Shaping a minibinder against GTP cyclohydrolase 1

The target is GTP cyclohydrolase 1 from Mycobacterium ulcerans, or a portion of it: MLWGYHEVPEDQLATDFPAPDDPGMIVMHGISFSSTCPHHLLPFTGTATIAYRPHPGQRIVGLSKLARLVDGYAARLQVQERIGQQAVDGIMRRLNPSGAMCIITARHDCMRLRGVRDPAAEATTEARKGIWSDHEMALIHRLHGGAR

The starting design is a minibinder of 66 residues: GPTPVHRPLNPAEAAALARRILRYVRRRQSGDEYEDTYEVLDAQGRRRYLVIDSEGDAFVAEIIRN

Here is the predicted structure of the unmutated complex.
């Protein structure tokens, strides 16, 4: 449950591979995670999308490591916004790419701040560093929402 | 440039795609860790890329060009 305190999640980013011919940005969507809200110690669950833009010639991180980055930060007492910010900050520190982004959508039965009583209510948050074009943002958000 | 896009697969999804492998595409290696890429057919008959890594995790991959 709280195993993320027993590791440094950004250490996952040490495993890299040769990049294909100079990708623009790299996106992984559909990353499922579970976390624990500190207010009532209730779980919340969601999905994350990570994007980053390596510099030309930069090696790229292993696919499982992006998912494990999110899982590691999520496996703590957390708020949704912090998971995203920690993931982006870890990517920026370890890969020094030209940009990084994490979009999270999650259900929060334990969060009173939602106000509206909708059992299916979800909150979406975005953390990012670097400059992102409107086209990049549109694609990343479309992929996060489940569209191609 | 091109955008590589990936999505993690649960075991049932991975098994379904692995039944319809068309060809082995490549291995990328980093020390003892590797990622194998296969071209597969999904349930709708569309060509997709399946990536299976040395830890047994699976991903569907595609390249989107803008």
């Amino acid at each position: 449950m709280l195993w993320g305190y027993h590791e440094v999640p950004e250490d996952q980013l040490a495993t890299d591979f040769p990049a294909p011919d100079d990708p623009g940005m790299i996106v992984m969507h559909g990353i499922s995670f579970s976390s624990t809200c500190p207010h009532h110690l209730l779980p919340f669950t969601g999905t994350a999308t990570i994007a980053y833009r390596p510099h030309p010639g930069q090696r790229i991180v292993g696919l499982s490591k992006l998912a494990r980055l999110v899982d590691g930060y999520a496996a703590r007492l957390q708020v949704q916004e912090r998971i995203g910010q920690q993931a982006v900050d870890g990517i920026m520190r370890r890969l020094n790419p030209s940009g990084a982004m994490c979009i999270i959508t999650a259900r929060h039965d334990c969060m009173r701040l939602r106000g509206v009583r909708d059992p299916a209510a979800e909150a979406t948050t975005e953390a990012r560093k670097g400059i992102w074009s409107d086209h990049e943002m549109a694609l990343i958000h479309r992929l996060h929402g489940g569209a191609r | 440039g091109p955008t590589p896009v990936h999505r993690p697969l649960n075991p049932a999804e991975a098994a379904a795609l692995a039944r319809r492998i068309l060809r082995y595409v490549r291995r990328r290696q980093s020390g003892d860790e590797y990622e194998d890429t296969y071209e597969v057919l999904d349930a709708q008959g569309r060509r997709r890329y399946l990536v299976i890594d040395s830890e047994g995790d699976a991903f569907v991959a595609e390249i989107i060009r803008n």

The site includes a target strand running from I26 to I31, the loop from T15 to M25 that precedes it, a helix bearing L63, S64, K65 and R68, and the helical residues L139 and L143. The binder's first strand pairs with the target strand through backbone hydrogen bonds, while its other strands face the loop and helices. All structures and binding outcomes here are predictions from modeled complexes, and none is measured.

Each candidate is made from, and compared with, the template, meaning the best design so far. Residues belong to the binder unless identified as the target's.

Candidate 1. The R28L + E35S variant is predicted to be a much weaker binder than the template. In the template, R28 on the second strand and E35 on the third both lie against target F17, and E35 also touches target L63 and hydrogen-bonds to its backbone. Serine may be too short to do the same, but the variant cannot be placed reliably, and the replacements cannot be judged separately.

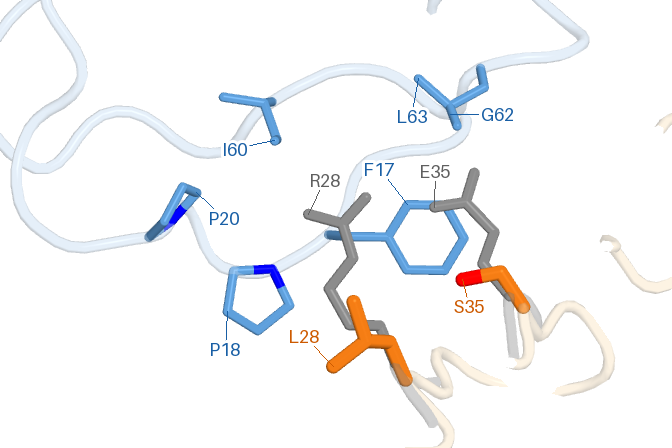
R28L + E35S, laid onto the template's pose near target F17, P18 and L63, with old side chains gray, new ones orange and target residues blue. Dashes in these pictures mark polar contacts in a single prediction; the discussion ignores those that don't recur across predictions.

Candidate 2. T3S + E55T is expected to yield a far looser binder. T3, on the first strand, rests against target M25 and L139, while the loop residue E55 forms salt bridges with target K65 and R68. The replacements remove a methyl group and a negative charge, respectively. With no dependable model of the complex, it is unclear which loss matters.

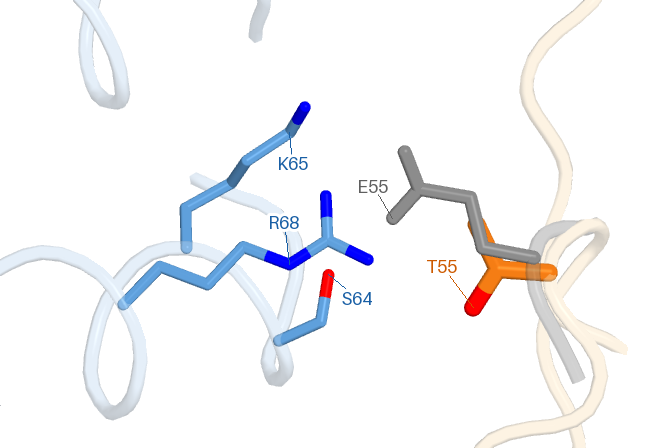
E55T beside target S64, K65 and R68.

Candidate 3. In the presence of V5N + E33D, modeled binding is greatly diminished. V5, on the first strand, makes a nonpolar contact with target L143. E33, on the third, touches and hydrogen-bonds to target T15 and pairs with the charge of target K65. Asparagine may suit a leucine neighbor poorly, and aspartate shortens the acid's reach, but the variant's position is too uncertain to confirm either explanation.

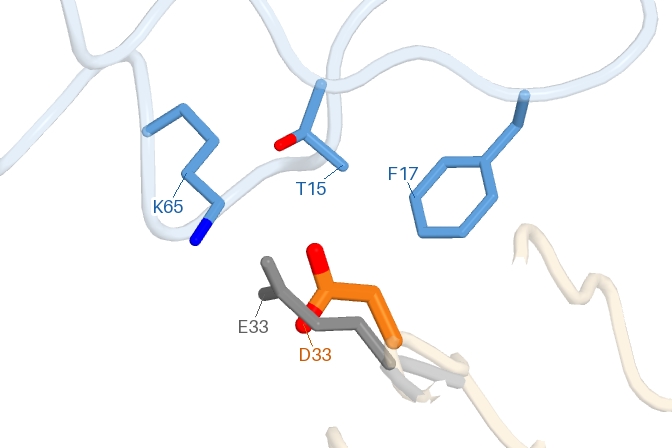
E33D beside target T15, F17 and K65.

Candidate 4. In a word, the prediction for E35I is worse. Isoleucine keeps the contact with target F17 but loses both the contact with target L63 and the hydrogen bond to its backbone. Despite its nonpolar neighbors, this position seems to need a long side chain with a polar tip that can reach the target's main chain.

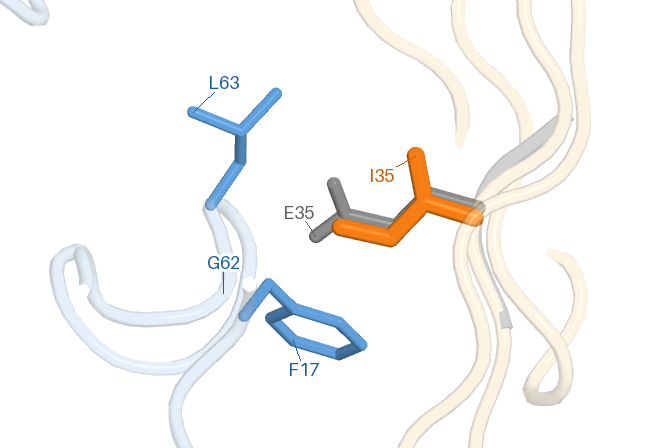
E35I beside target F17, G62 and L63.

Candidate 5. The T3E variant is computed to be a weaker binder than the template. Glutamate gives up threonine's contacts with target M25 and L139, leaving a backbone hydrogen bond with target M25. Farther away, E35 loses its side-chain contact with target L63, and E55 its salt bridge with target K65. A charged side chain is probably a poor match for this nonpolar patch.

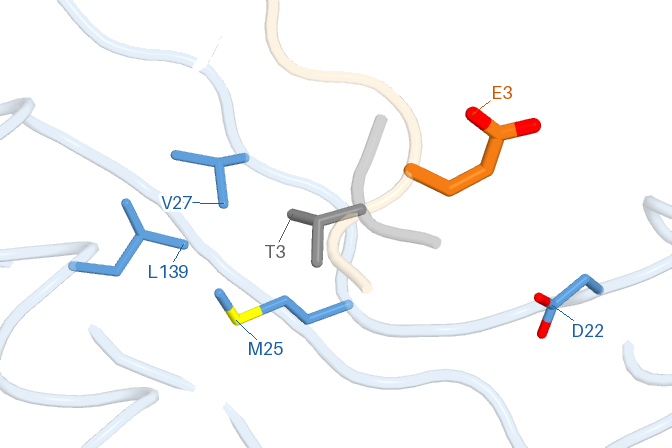
T3E beside target M25, V27 and L139.

Candidate 6. P8Q + E33D is predicted to yield a looser binder. P8, on the first strand, fits against target M28, G30 and I31. Glutamine keeps only target M28 of these, though it adds a backbone hydrogen bond with target H29. D33 preserves the interactions of E33 with target T15 and K65. Suspicion therefore falls on the loss of proline, although that replacement is not tested alone.

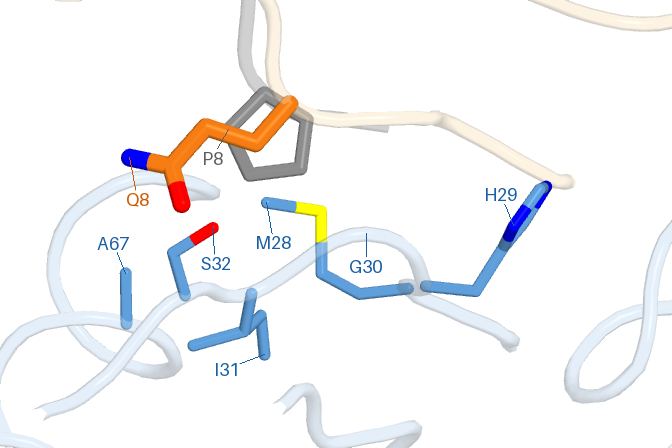
P8Q beside target M28, H29, G30 and I31.

Candidate 7. With F59Y, predicted binding is diminished. F59, on the fifth strand, lies against target M28, L63 and S64. Tyrosine retains the contacts with target M28 and L63 and hydrogen-bonds to the backbone of target S64, while H6 gains a bond to the backbone of target V27. However, the links from E33 to target T15, D53 to target S64 and E55 to target K65 all lose their hydrogen bond or salt bridge. Accommodating the hydroxyl may disturb more than it repays.

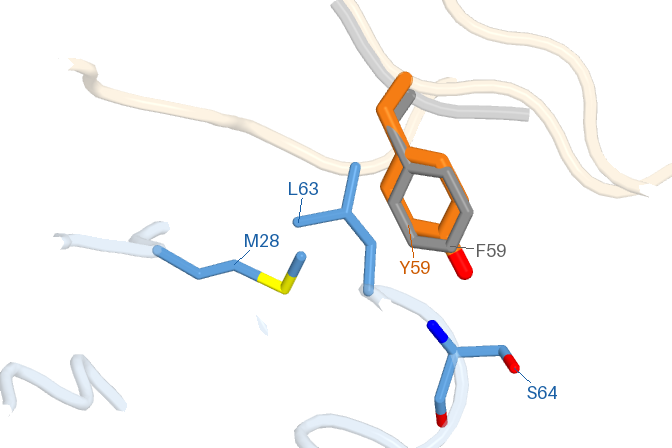
F59Y beside target M28, L63 and S64.

Candidate 8. The computed verdict on E33V + E62A is far worse. Valine can supply neither the hydrogen bond to target T15 nor the salt bridge to target K65, whereas E62, on the fifth strand, has no persistent target contact to lose. Position 33 is the likelier cause, but the replacements come together and no trustworthy complex emerges.

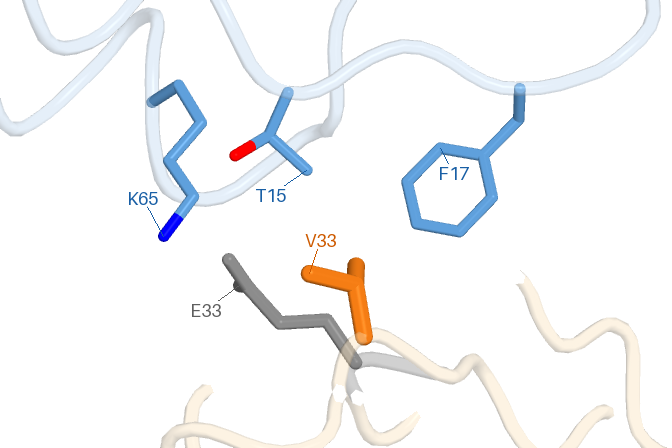
E33V, laid onto the template's pose near target T15, F17 and K65.

Candidate 9. The D53S variant is expected to bind more weakly than the template. At this fourth-strand position, serine hydrogen-bonds to target S64 just as aspartate does. D57 gains a bond to target S64 and E55 a contact with target R68, while E35 loses side-chain contact with target L63. These shifts do not clearly explain the result, though aspartate's charge may help near the basic target helix.

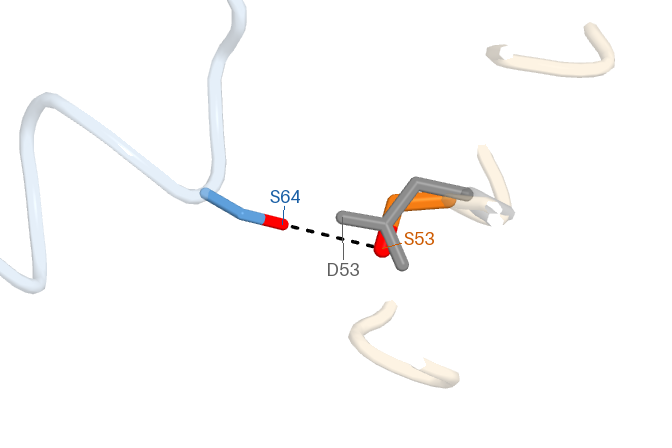
D53S beside target S64.

Candidate 10. Q29W + E35N is predicted to yield a much looser binder. Q29, on the second strand, only grazes target F17 and P18, and tryptophan adds considerable bulk there. Asparagine at 35 is polar but may fall short of the backbone of target L63. The binding arrangement is unresolved, so either replacement could be responsible.

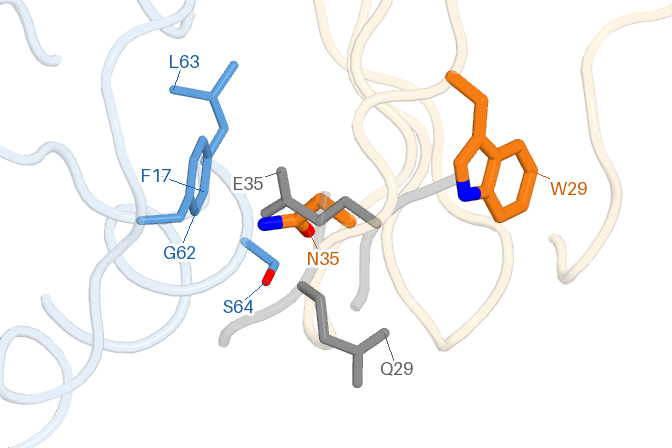
Q29W + E35N near target F17, G62, L63 and S64.

Candidate 11. In the presence of H6F + D57L, modeled binding is enhanced. F6, on the first strand, keeps histidine's backbone hydrogen bonds with target V27 and H29 and its contacts with target M28 and L63, and it also reaches target I26. On the fifth strand, L57 gives up the salt bridge with target R68 and merely brushes that residue and target S64. The D53 bond to target S64 and the E55 bridge to target K65 also disappear. Better nonpolar packing plausibly outweighs these losses, although neither replacement is tested alone. This candidate becomes the template.

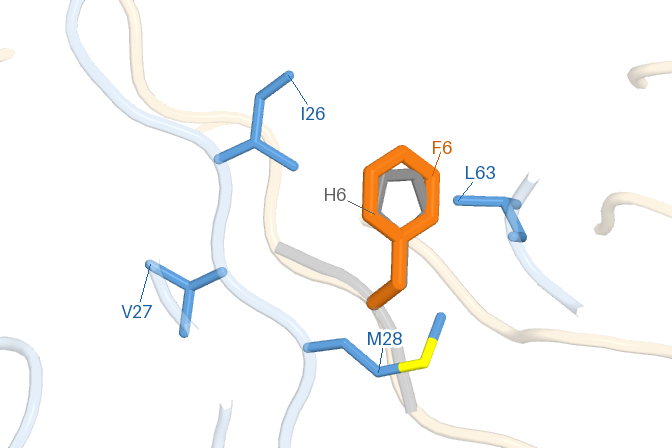
H6F beside target I26, V27, M28 and L63.

Candidate 12. For D53L, the prediction is far worse. D53 is only in marginal contact with target S64 in this template, and leucine makes no lasting target contact. Changes spread widely: I52 meets target L63 and E55 engages target S64 and K65, but P2 loses its backbone bond with target G24, P8 its contact with target M28, and E35 its side-chain contact with target L63. A bulky nonpolar group beside this polar spot may shift the whole binder.

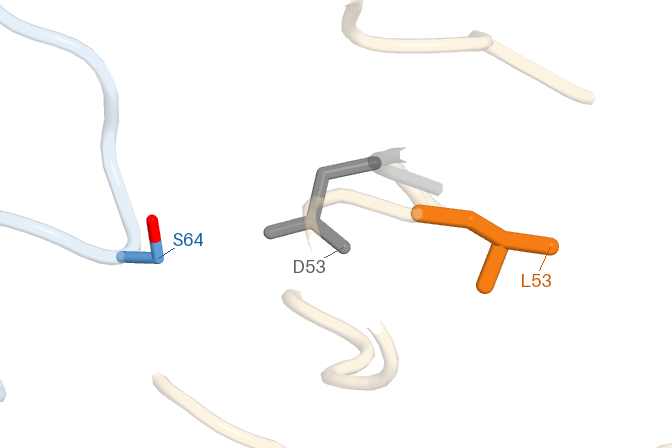
D53L beside target S64.

Candidate 13. The E55N variant is computed to bind about as well as the template. The salt bridge with target R68 goes, and asparagine finds no regular partner, while D53 regains its hydrogen bond to target S64. The bridge appears dispensable here, perhaps because it is exposed to water or because the recovered bond compensates. The template retains E55.

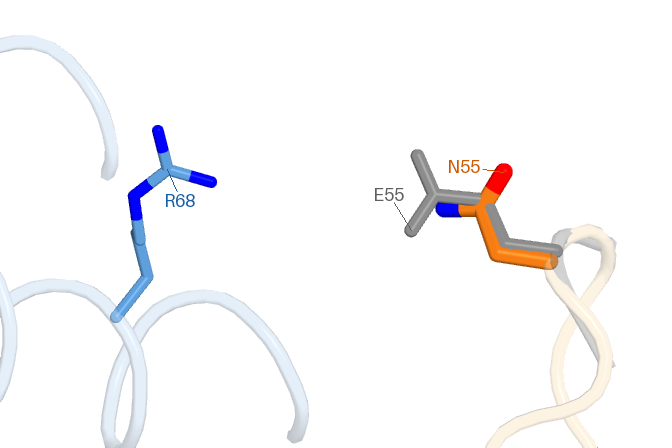
E55N beside target R68.

Candidate 14. F6L is expected to yield a looser binder. Leucine maintains the backbone pairing and the contacts with target M28 and L63, but no longer reaches target I26. Histidine also lacks that contact, which suggests that this position rewards a nonpolar side chain large enough to span the patch.

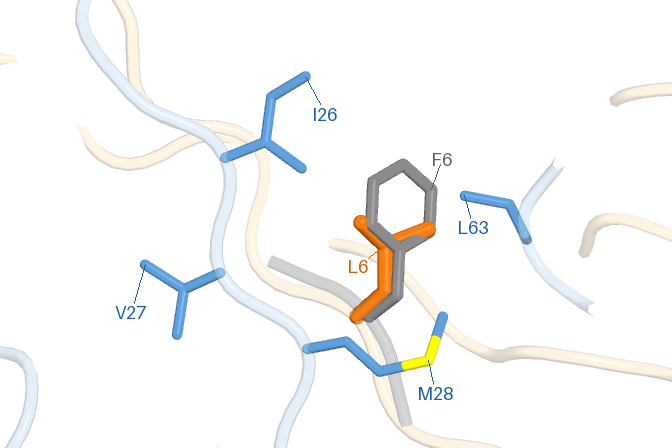
F6L beside target I26, V27, M28 and L63.

Candidate 15. With E33D + E35L, predicted binding is sharply diminished. D33 touches target T15 and F17 but loses the hydrogen bond to the former and the salt bridge with target K65. L35 lies against target F17 and L63 without the backbone hydrogen bond, and R28 parts from target F17. New links from D53, E55 and N66 to target S64, K65 and H135, respectively, evidently fail to compensate. The result fits a need for polar anchors on the third strand, without showing each replacement's share.

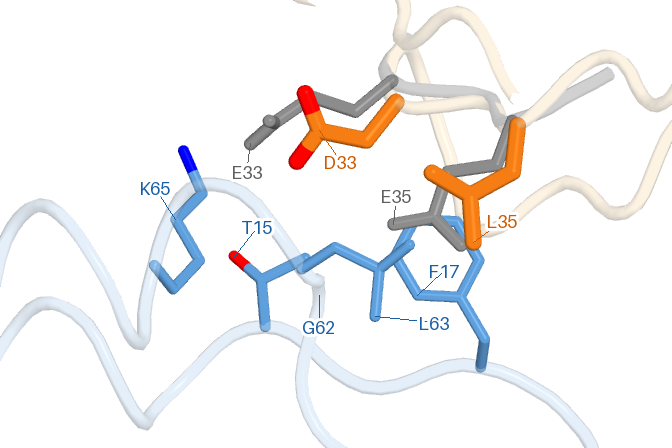
E33D + E35L near target T15, F17, L63 and K65.

Candidate 16. In a word, the prediction for R28Q is better. Arginine rests against target F17 and I60. Glutamine keeps the first contact and trades the second for a hydrogen bond to the backbone of target P18. D53 recovers its bond to target S64, while E35 loses side-chain contact with target L63. The amide seems well suited to gripping the target loop, something the leucine of candidate 1 could not do by hydrogen bonding. This candidate becomes the template.

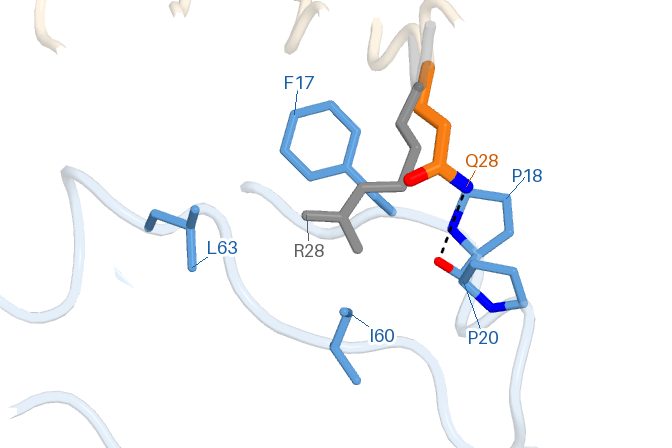
R28Q beside target F17, P18, P20 and I60.

Candidate 17. The S30N + E62I variant is predicted to be a stronger binder than the template. On the second strand, N30 hydrogen-bonds to the backbone of target D16 and touches target F17, just as serine does. Position 62 has no sustained target contact before or after, and V5 gains a contact with target V27. The contacts leave the gain largely unexplained; isoleucine's preference for strands might steady the binder, but neither replacement is isolated. Both are carried forward.

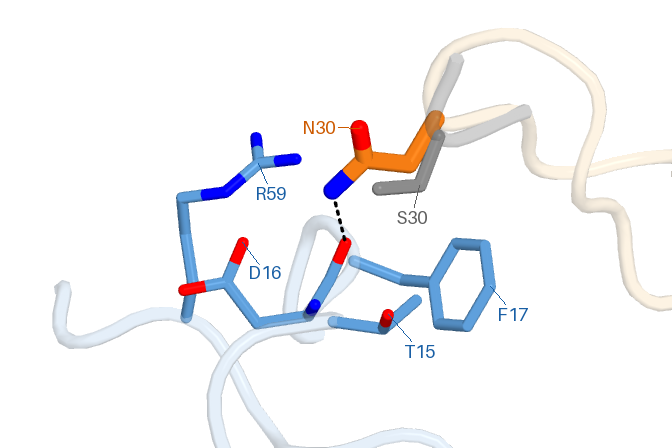
S30N beside target T15, D16, F17 and R59.

The best design overall carries H6F + R28Q + S30N + D57L + E62I. It has a confidently modeled interface and is predicted to bind far better than the starting design.

Its sequence is: GPTPVFRPLNPAEAAALARRILRYVRRQQNGDEYEDTYEVLDAQGRRRYLVIDSEGLAFVAIIIRN

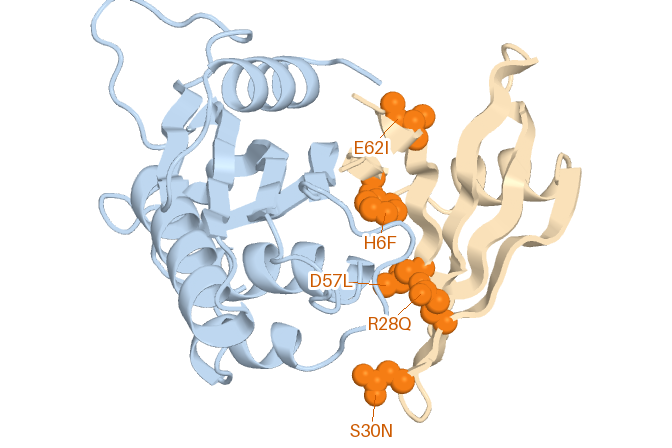
The final complex, with the target pale blue, the binder pale orange and side chains that differ from the start as orange spheres.

For this target, the predictions favor a paired strand backed by nonpolar packing. Phenylalanine at 6 covers target I26, M28 and L63, and phenylalanine at 59 meets target M28 and L63 as well. Threonine at 3 is preferred to glutamate beside target M25. V5 and P8 seem worth keeping, though the evidence comes only from paired replacements.

Along the target loop and helix, the predictions favor polar side chains of suitable reach: glutamine at 28 for the backbone of target P18, glutamate at 35 for the backbone of target L63, and aspartate at 53 beside target S64. Less directly, they support a small hydrogen-bonding residue at 30 and glutamate at 33 for target T15 and K65. The salt bridges from 55 and 57 to target R68 each appear expendable, although no candidate removes both with the complex still modeled as binding more tightly. They argue against a smaller side chain at 6, a hydroxyl on the ring at 59, and nonpolar replacements at 35 or 53.